# Mutating a minibinder against a Parcubacteria SET domain protein

The target is a SET domain-containing protein from the Parcubacteria group.

Target sequence: MAQKKENITEIYRVGRSNAGLGLFANKNLKKGDFIIEYTGEPLTYEEADERGGRYLFTLNDTIVLDGTGREHTARYINHSCDPNIEAVIEDEEHIMFYAIKNIIKGEELTFDYGEEYVKDIIEKEGCRCIKCIKGI

Starting binder: QSLYERMFESMSVEELRQKIRELREEYYEKTGRRVAMPFYSSSDGEGRKKYNIGFALFLIRLLEKQ

All structures and effects here are computed rather than measured, each effect coming from a comparison of predicted interfaces.

## Round 1

Binder Arg33 forms a salt bridge with target Glu86, while Pro38 lies against target Phe57, Phe111, Tyr113 and Tyr117. What follows from two loop mutations, Arg33 to Met and Pro38 to Phe?

Prediction: The effect is negative, and the starting design remains the reference. No reliable complex emerges; the lost charge or a reshaped loop could be responsible.

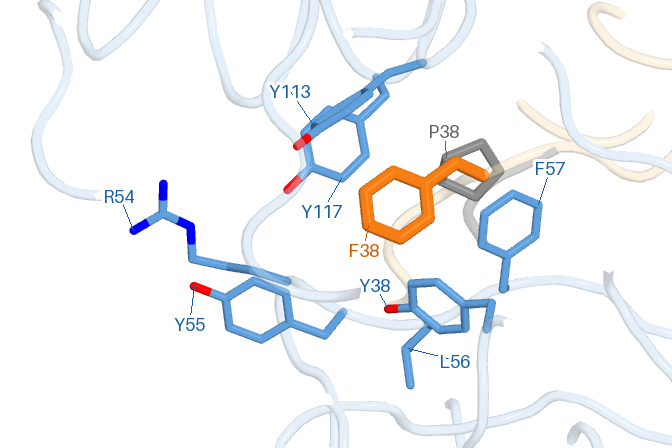
Pro38 to Phe, with the old side chain gray, the new orange, and target residues, including Phe57 and Tyr113, blue. Throughout, dashed lines are the polar contacts of just the one model drawn; the text follows the consensus of the predictions, so the two can differ.

## Round 2

Between those positions, binder Met37 makes a backbone hydrogen bond with target Thr58. What about Arg33 to His, Met37 to Trp and Pro38 to Met?

Prediction: A strongly negative effect, with the binder's placement uncertain. Both rounds remove Arg33 and Pro38, so their roles cannot be separated.

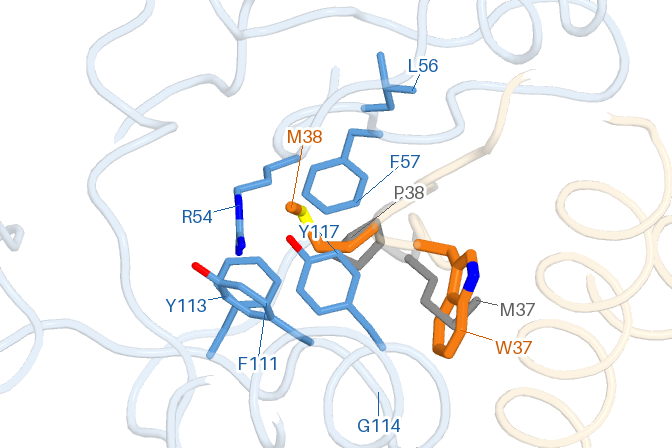
Pro38 to Met and Met37 to Trp, near target Phe57 and Tyr113.

## Round 3

Binder Arg34 bonds backbone to backbone with target Ile89, and Arg61, in helix 3, pairs with target Glu115 and Glu116. Do Arg34 to Met and Arg61 to Ala matter?

Prediction: The effect is about neutral, and the reference stays. Met34 keeps the backbone bond, while Ala61 loses both salt bridges, which may be worth little if exposed to water.

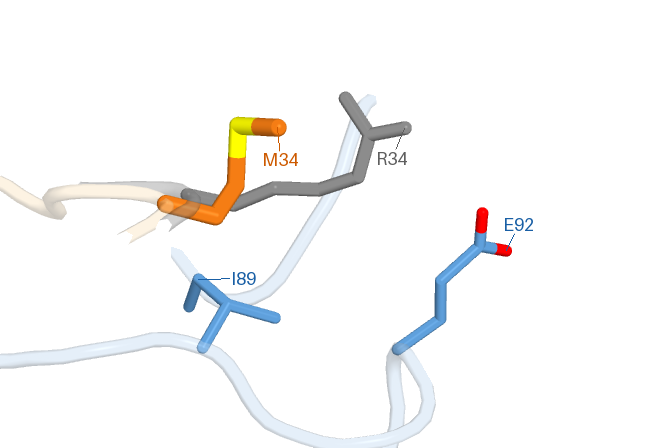
Arg34 to Met, beside target Ile89 and Glu92.

## Round 4

Binder Tyr27, in helix 2, grazes target Glu86; Asn52, in helix 3, has no lasting partner. What do Tyr27 to Arg and Asn52 to Tyr bring?

Prediction: The effect is positive, and both enter the reference. Arg27 forms a salt bridge with target Glu86, and Tyr52 rests against target Tyr45. Either the matched charge or the aromatic packing could explain the gain.

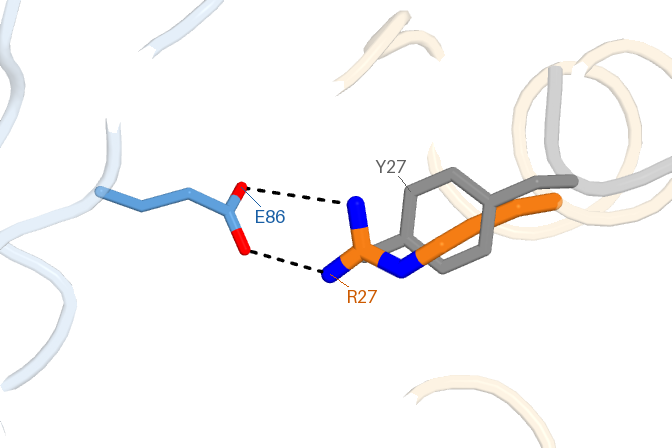
Tyr27 to Arg, beside target Glu86.

## Round 5

Binder Arg27 and Val35 contact target Glu86, while Phe39 fills a target pocket including Tyr45, Ala48, Leu56 and Val64. How do Arg27 to Val, Val35 to Asn and Phe39 to Val fare?

Prediction: Their effect is strongly negative, leaving no dependable pose. Valine probably underfills the pocket, and at 27 it cannot form a salt bridge.

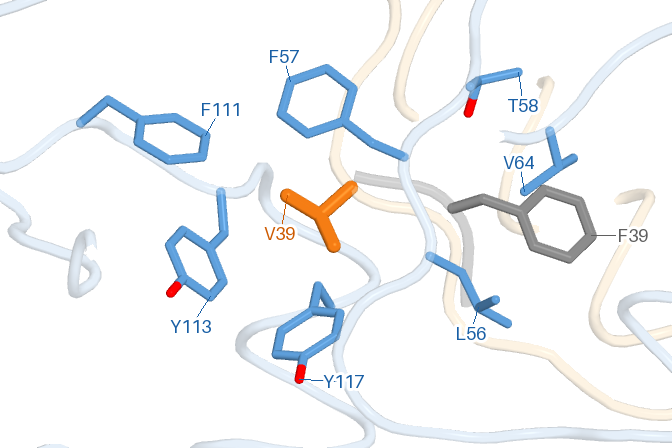
Phe39 to Val, near target Leu56, Phe57 and Val64.

## Round 6

Binder Arg33 touches target Glu86, Val88 and Tyr98, Arg34 bonds to target Ile89, and Phe39 occupies its pocket. What if we change Arg33 to Phe, Arg34 to His and Phe39 to Asn?

Prediction: A large negative effect follows, and the interface is unresolved. Small, polar asparagine seems poorly suited to a hydrophobic pocket, though the lost arginines may contribute.

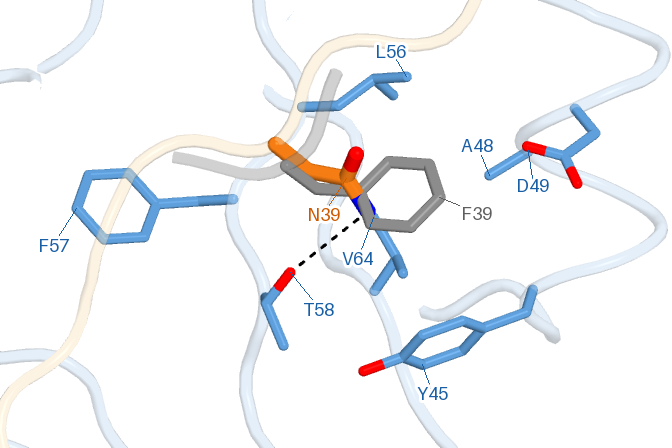
Phe39 to Asn, near target Tyr45, Leu56 and Val64.

## Round 7

On either side of the Phe39 loop, binder Arg21 pairs with target Asp61 and Leu57 touches target Glu116. What comes of Arg21 to Ala, Phe39 to Glu and Leu57 to Glu?

Prediction: The effect is sharply negative, with no credible docking. Burying a carboxylate is costly, and the added negative charge may also repel this acidic surface.

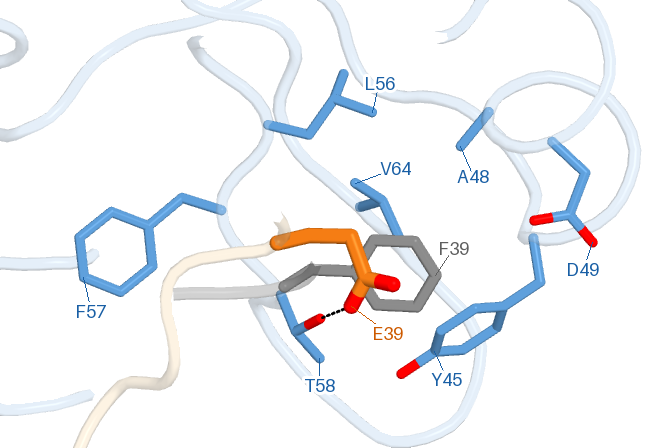
Phe39 to Glu, near target Tyr45, Asp49 and Leu56.

## Round 8

Binder Arg33, Tyr52 and Leu57 meet target Glu86, Tyr45 and Glu116, respectively. Where do Arg33 to Tyr, Tyr52 to Ser and Leu57 to Phe lead?

Prediction: To a strongly negative effect and an uncertain pose. Giving up a salt bridge and aromatic packing together is a plausible cause.

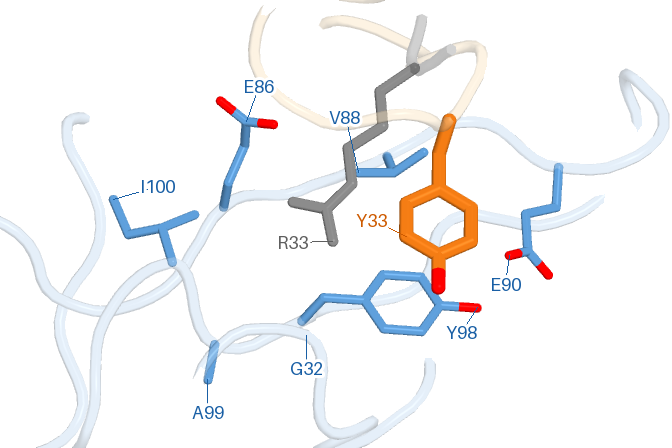
Arg33 to Tyr, overlaid on the reference pose, near target Glu86, Val88 and Tyr98.

## Round 9

Binder Arg34 and Met37 make backbone hydrogen bonds with target Ile89 and Thr58, respectively. What happens with Arg34 to Thr and Met37 to Pro?

Prediction: The pair has a positive effect and joins the reference. Thr34 keeps its backbone bond and adds packing against target Ile89. Pro37, lacking an amide hydrogen, trades its bond for packing against target Thr58 and Ile89.

The pose also shifts. Binder Phe39 moves into the target's aromatic pocket around Phe111, previously held by Pro38, and binder Tyr40 takes over the target's Tyr45 pocket. Binder Arg17 replaces Arg21 opposite target Asp61. Proline may stiffen the loop so that both pockets receive large side chains, although neither mutation is tested alone.

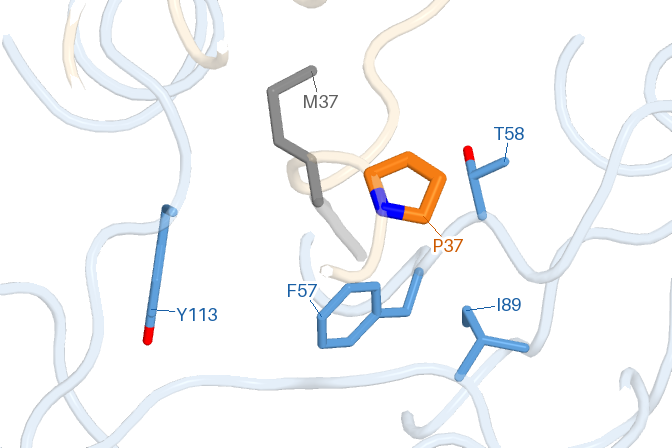
Met37 to Pro, near target Thr58 and Ile89.

## Round 10

Binder Ala36 nestles against target Phe57, Val88 and Ile89 and bonds to the backbone of target Ala87; Phe39 fills the aromatic pocket. What do Ala36 to Pro and Phe39 to Met do?

Prediction: They have a large negative effect, and no trustworthy complex forms. Proline cannot donate a backbone hydrogen bond, which may disrupt pairing with the target strand, but methionine could also contribute.

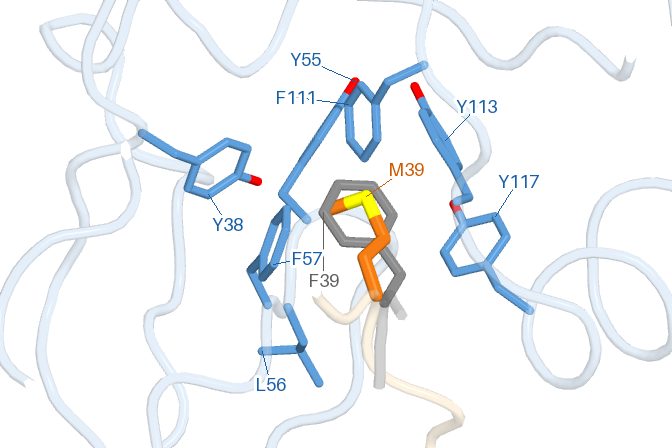
Phe39 to Met, near target Phe57, Phe111 and Tyr113.

## Round 11

Binder Arg17 pairs with target Asp61, and Phe58 leans on target Asp112. How about Arg17 to His and Phe58 to Thr, both in helices?

Prediction: The effect is strongly negative, with the pose in doubt. Shorter, mostly neutral histidine and small threonine probably offer less support on the loop's flanks.

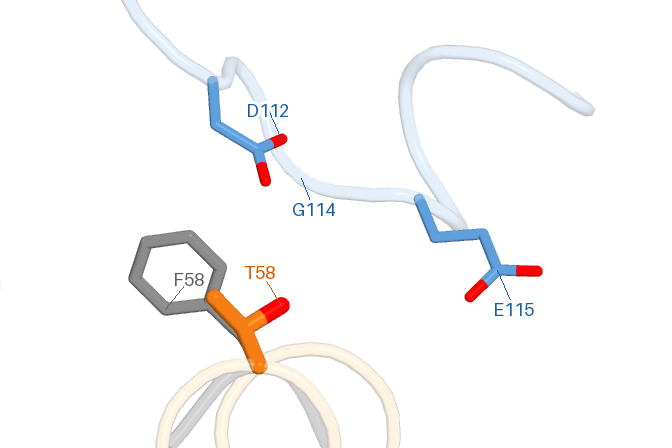
Phe58 to Thr, overlaid on the reference pose, near target Asp112 and Gly114.

## Round 12

Binder Arg33 lies against target Val88 and Tyr98, while Pro38 now only brushes target Phe57, Thr58, Tyr113 and Gly114. What results from Arg33 to Leu and Pro38 to Trp?

Prediction: A heavily negative effect, in a different pose. Leu33 has no stable contact, and Trp38 takes the target's Tyr45 pocket. The bulky ring may compete with binder Tyr40 for that site.

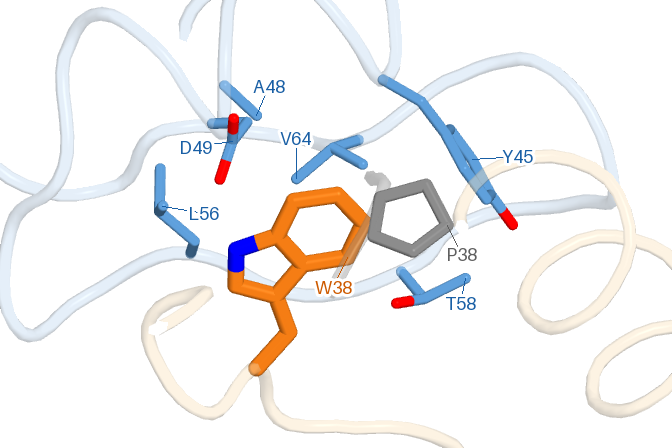
Pro38 to Trp, with the old binder overlaid on the new pose, near target Tyr45 and Leu56.

## Round 13

Binder Tyr40 fills its pocket and hydrogen-bonds to target Asp49, Ser41 touches target Ile121, and Lys50 pairs with target Asp120. What about Tyr40 to Leu, Ser41 to Glu and Lys50 to Arg?

Prediction: The effect is strongly negative, and the binder cannot be placed reliably. Leucine lacks tyrosine's ring and hydroxyl, and glutamate may be repelled by target Asp120.

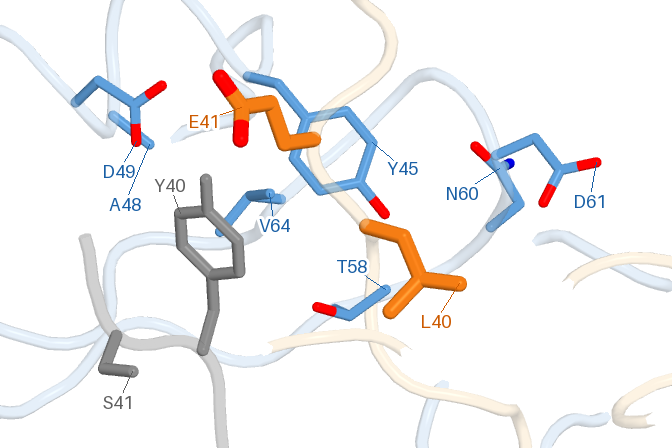
Tyr40 to Leu and Ser41 to Glu, overlaid on the reference pose, near target Tyr45 and Asp49.

## Round 14

Binder Ala36 sits against target Ala87, Tyr40 holds the target's Tyr45 pocket, and Ser42 skims target Asp49. How do Ala36 to Phe, Tyr40 to Thr and Ser42 to Arg play out?

Prediction: The effect is large and negative. In a different pose, Phe36 occupies Tyr40's former pocket, Thr40 bonds to target Tyr113 and Glu116, and Arg42 reaches target Thr58 and Ile89. The pocket apparently recruits another ring at the expense of the loop's alignment.

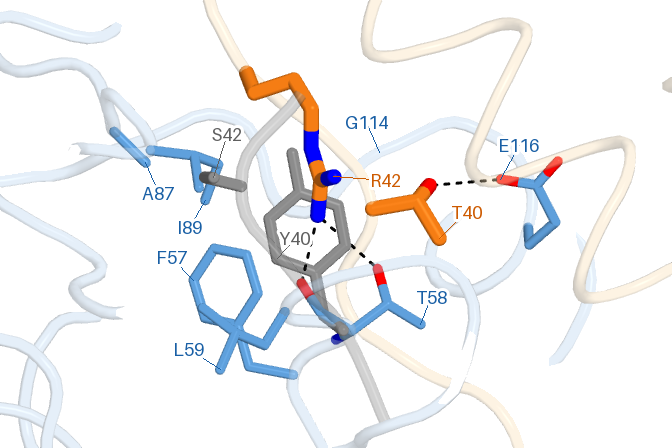
Tyr40 to Thr and Ser42 to Arg, with the old binder overlaid on the new pose, near target Thr58, Ile89 and Glu116.

## Round 15

Binder Phe39 and Tyr40 fill the two pockets, and Phe58 touches target Asp112. What follows from Phe39 to Val, Tyr40 to His and Phe58 to Lys?

Prediction: A strongly negative effect, with no convincing interface. Shrinking both pocket residues probably sacrifices too much hydrophobic packing, whatever lysine adds.

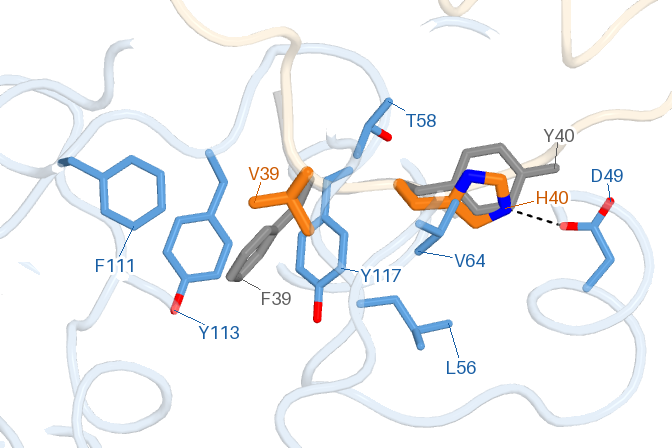
Tyr40 to His and Phe39 to Val, near target Asp49, Leu56 and Phe111.

## Round 16

Binder Ala36 tucks against target Phe57 and Ile89, and Phe58 against target Asp112. What do Ala36 to Gly and Phe58 to Tyr change?

Prediction: The effect is sharply negative, leaving the pose unsettled. Glycine may loosen the loop, or the new hydroxyl may fit poorly.

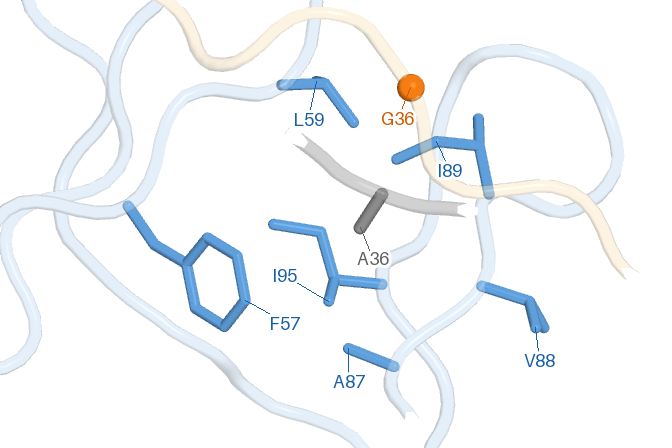
Ala36 to Gly, overlaid on the reference pose, near target Phe57, Ala87 and Ile89.

## Round 17

Binder Phe39 occupies the aromatic pocket, while Ser42 grazes target Asp49 and Ser43 bonds to it through the backbone. What comes of Phe39 to Met, Ser42 to Ala and Ser43 to Arg?

Prediction: The effect is positive, and all three enter the reference. Met39 fits among target Tyr55, Phe57, Phe111, Tyr113 and Tyr117, and Ala42 rests on target Asp49. Arg43 keeps the backbone bond and adds salt bridges to target Glu116 and Asp120, a plausible but unisolated source of the gain. Methionine's acceptance here points to Pro36 as the likelier problem in round 10.

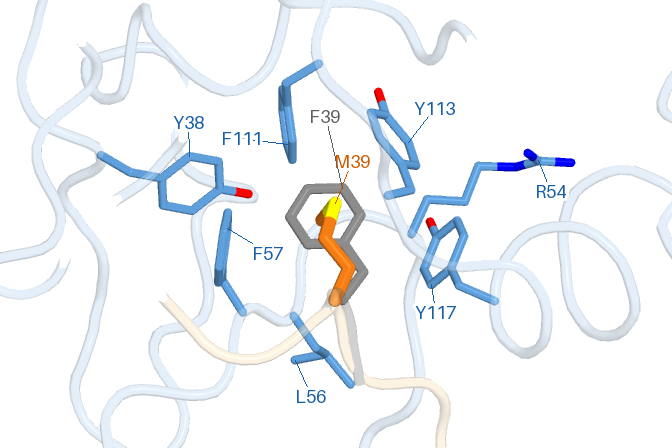
Phe39 to Met, near target Phe57, Phe111 and Tyr117.

## Round 18

Binder Ala36 both touches and hydrogen-bonds to the target strand at Ala87, while Leu62 scarcely reaches target Glu86. How do Ala36 to Gly and Leu62 to Phe fare?

Prediction: Their effect is strongly negative. Gly36 keeps the backbone bond but loses its packing, and Phe62 finds no steady partner. Together with round 16, this suggests that alanine's methyl group matters, though glycine is never tested alone.

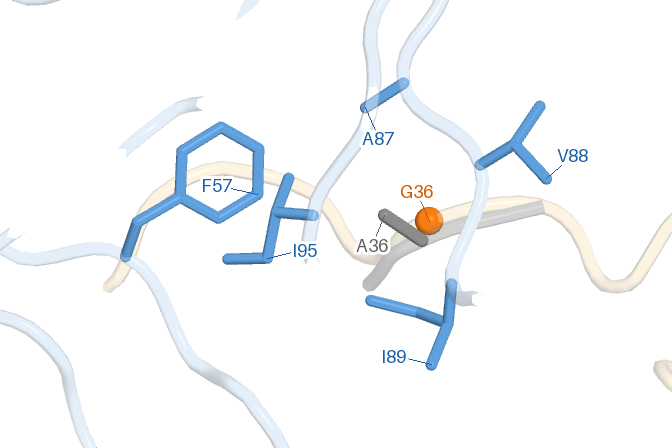
Ala36 to Gly, near target Phe57, Ala87 and Ile89.

## Round 19

Binder Pro37 lies against target Thr58 and Ile89, and Pro38 lightly touches target Thr58, Tyr113 and Gly114. What happens with Pro37 to Arg and Pro38 to Ala?

Prediction: A large negative effect accompanies a shifted pose. Arg37 hydrogen-bonds to target Thr58 and Tyr113, and Ala38 meets the aromatic pocket. The prolines probably hold a loop shape worth more than these new bonds.

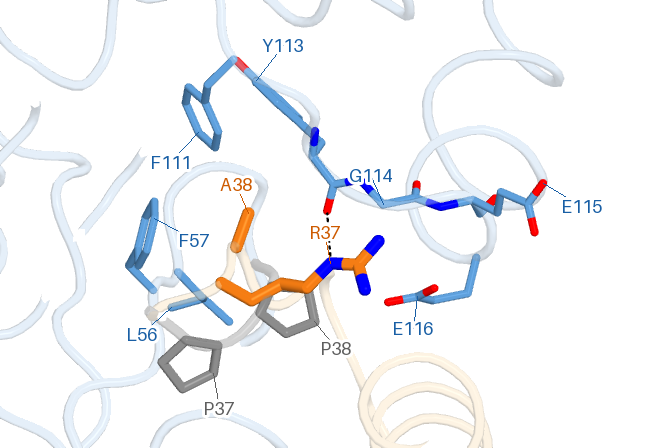
Pro37 to Arg and Pro38 to Ala, near target Phe57, Phe111 and Tyr113.

## What this target wants

The best design comes from round 17, and its predicted interface is far better than the starting one. It carries Tyr27 to Arg, Arg34 to Thr, Met37 to Pro, Phe39 to Met, Ser42 to Ala, Ser43 to Arg and Asn52 to Tyr.

Final binder: QSLYERMFESMSVEELRQKIRELREERYEKTGRTVAPPMYSARDGEGRKKYYIGFALFLIRLLEKQ

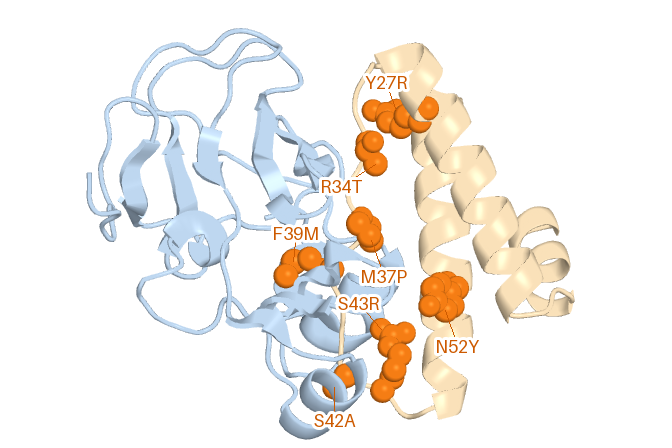
The final complex, with the target pale blue, the binder pale orange and side chains that differ from the start as orange spheres.

The predictions favor a firm binder loop that fills two pockets: Met or Phe at 39 among target Phe57, Phe111, Tyr113 and Tyr117, and Tyr at 40 beside target Tyr45 and Asp49. Leading into them, binder Thr34 and a compact Ala36 pair with the target backbone at Ile89 and Ala87, and prolines at 37 and 38 appear to set the alignment.

Around the loop, they favor positive charges facing target acids: binder Arg17 at Asp61, Arg27 at Glu86, and Arg43 at Glu116 and Asp120. Binder Arg33 and Phe58 look worth keeping, whereas Arg61 seems dispensable in the starting pose.

They disfavor small or polar residues at 39, loss of tyrosine at 40, glycine, proline or bulk at 36, replacement of Pro38, and added acids near the target's own. Because every round combines mutations, these preferences for single positions remain inferences.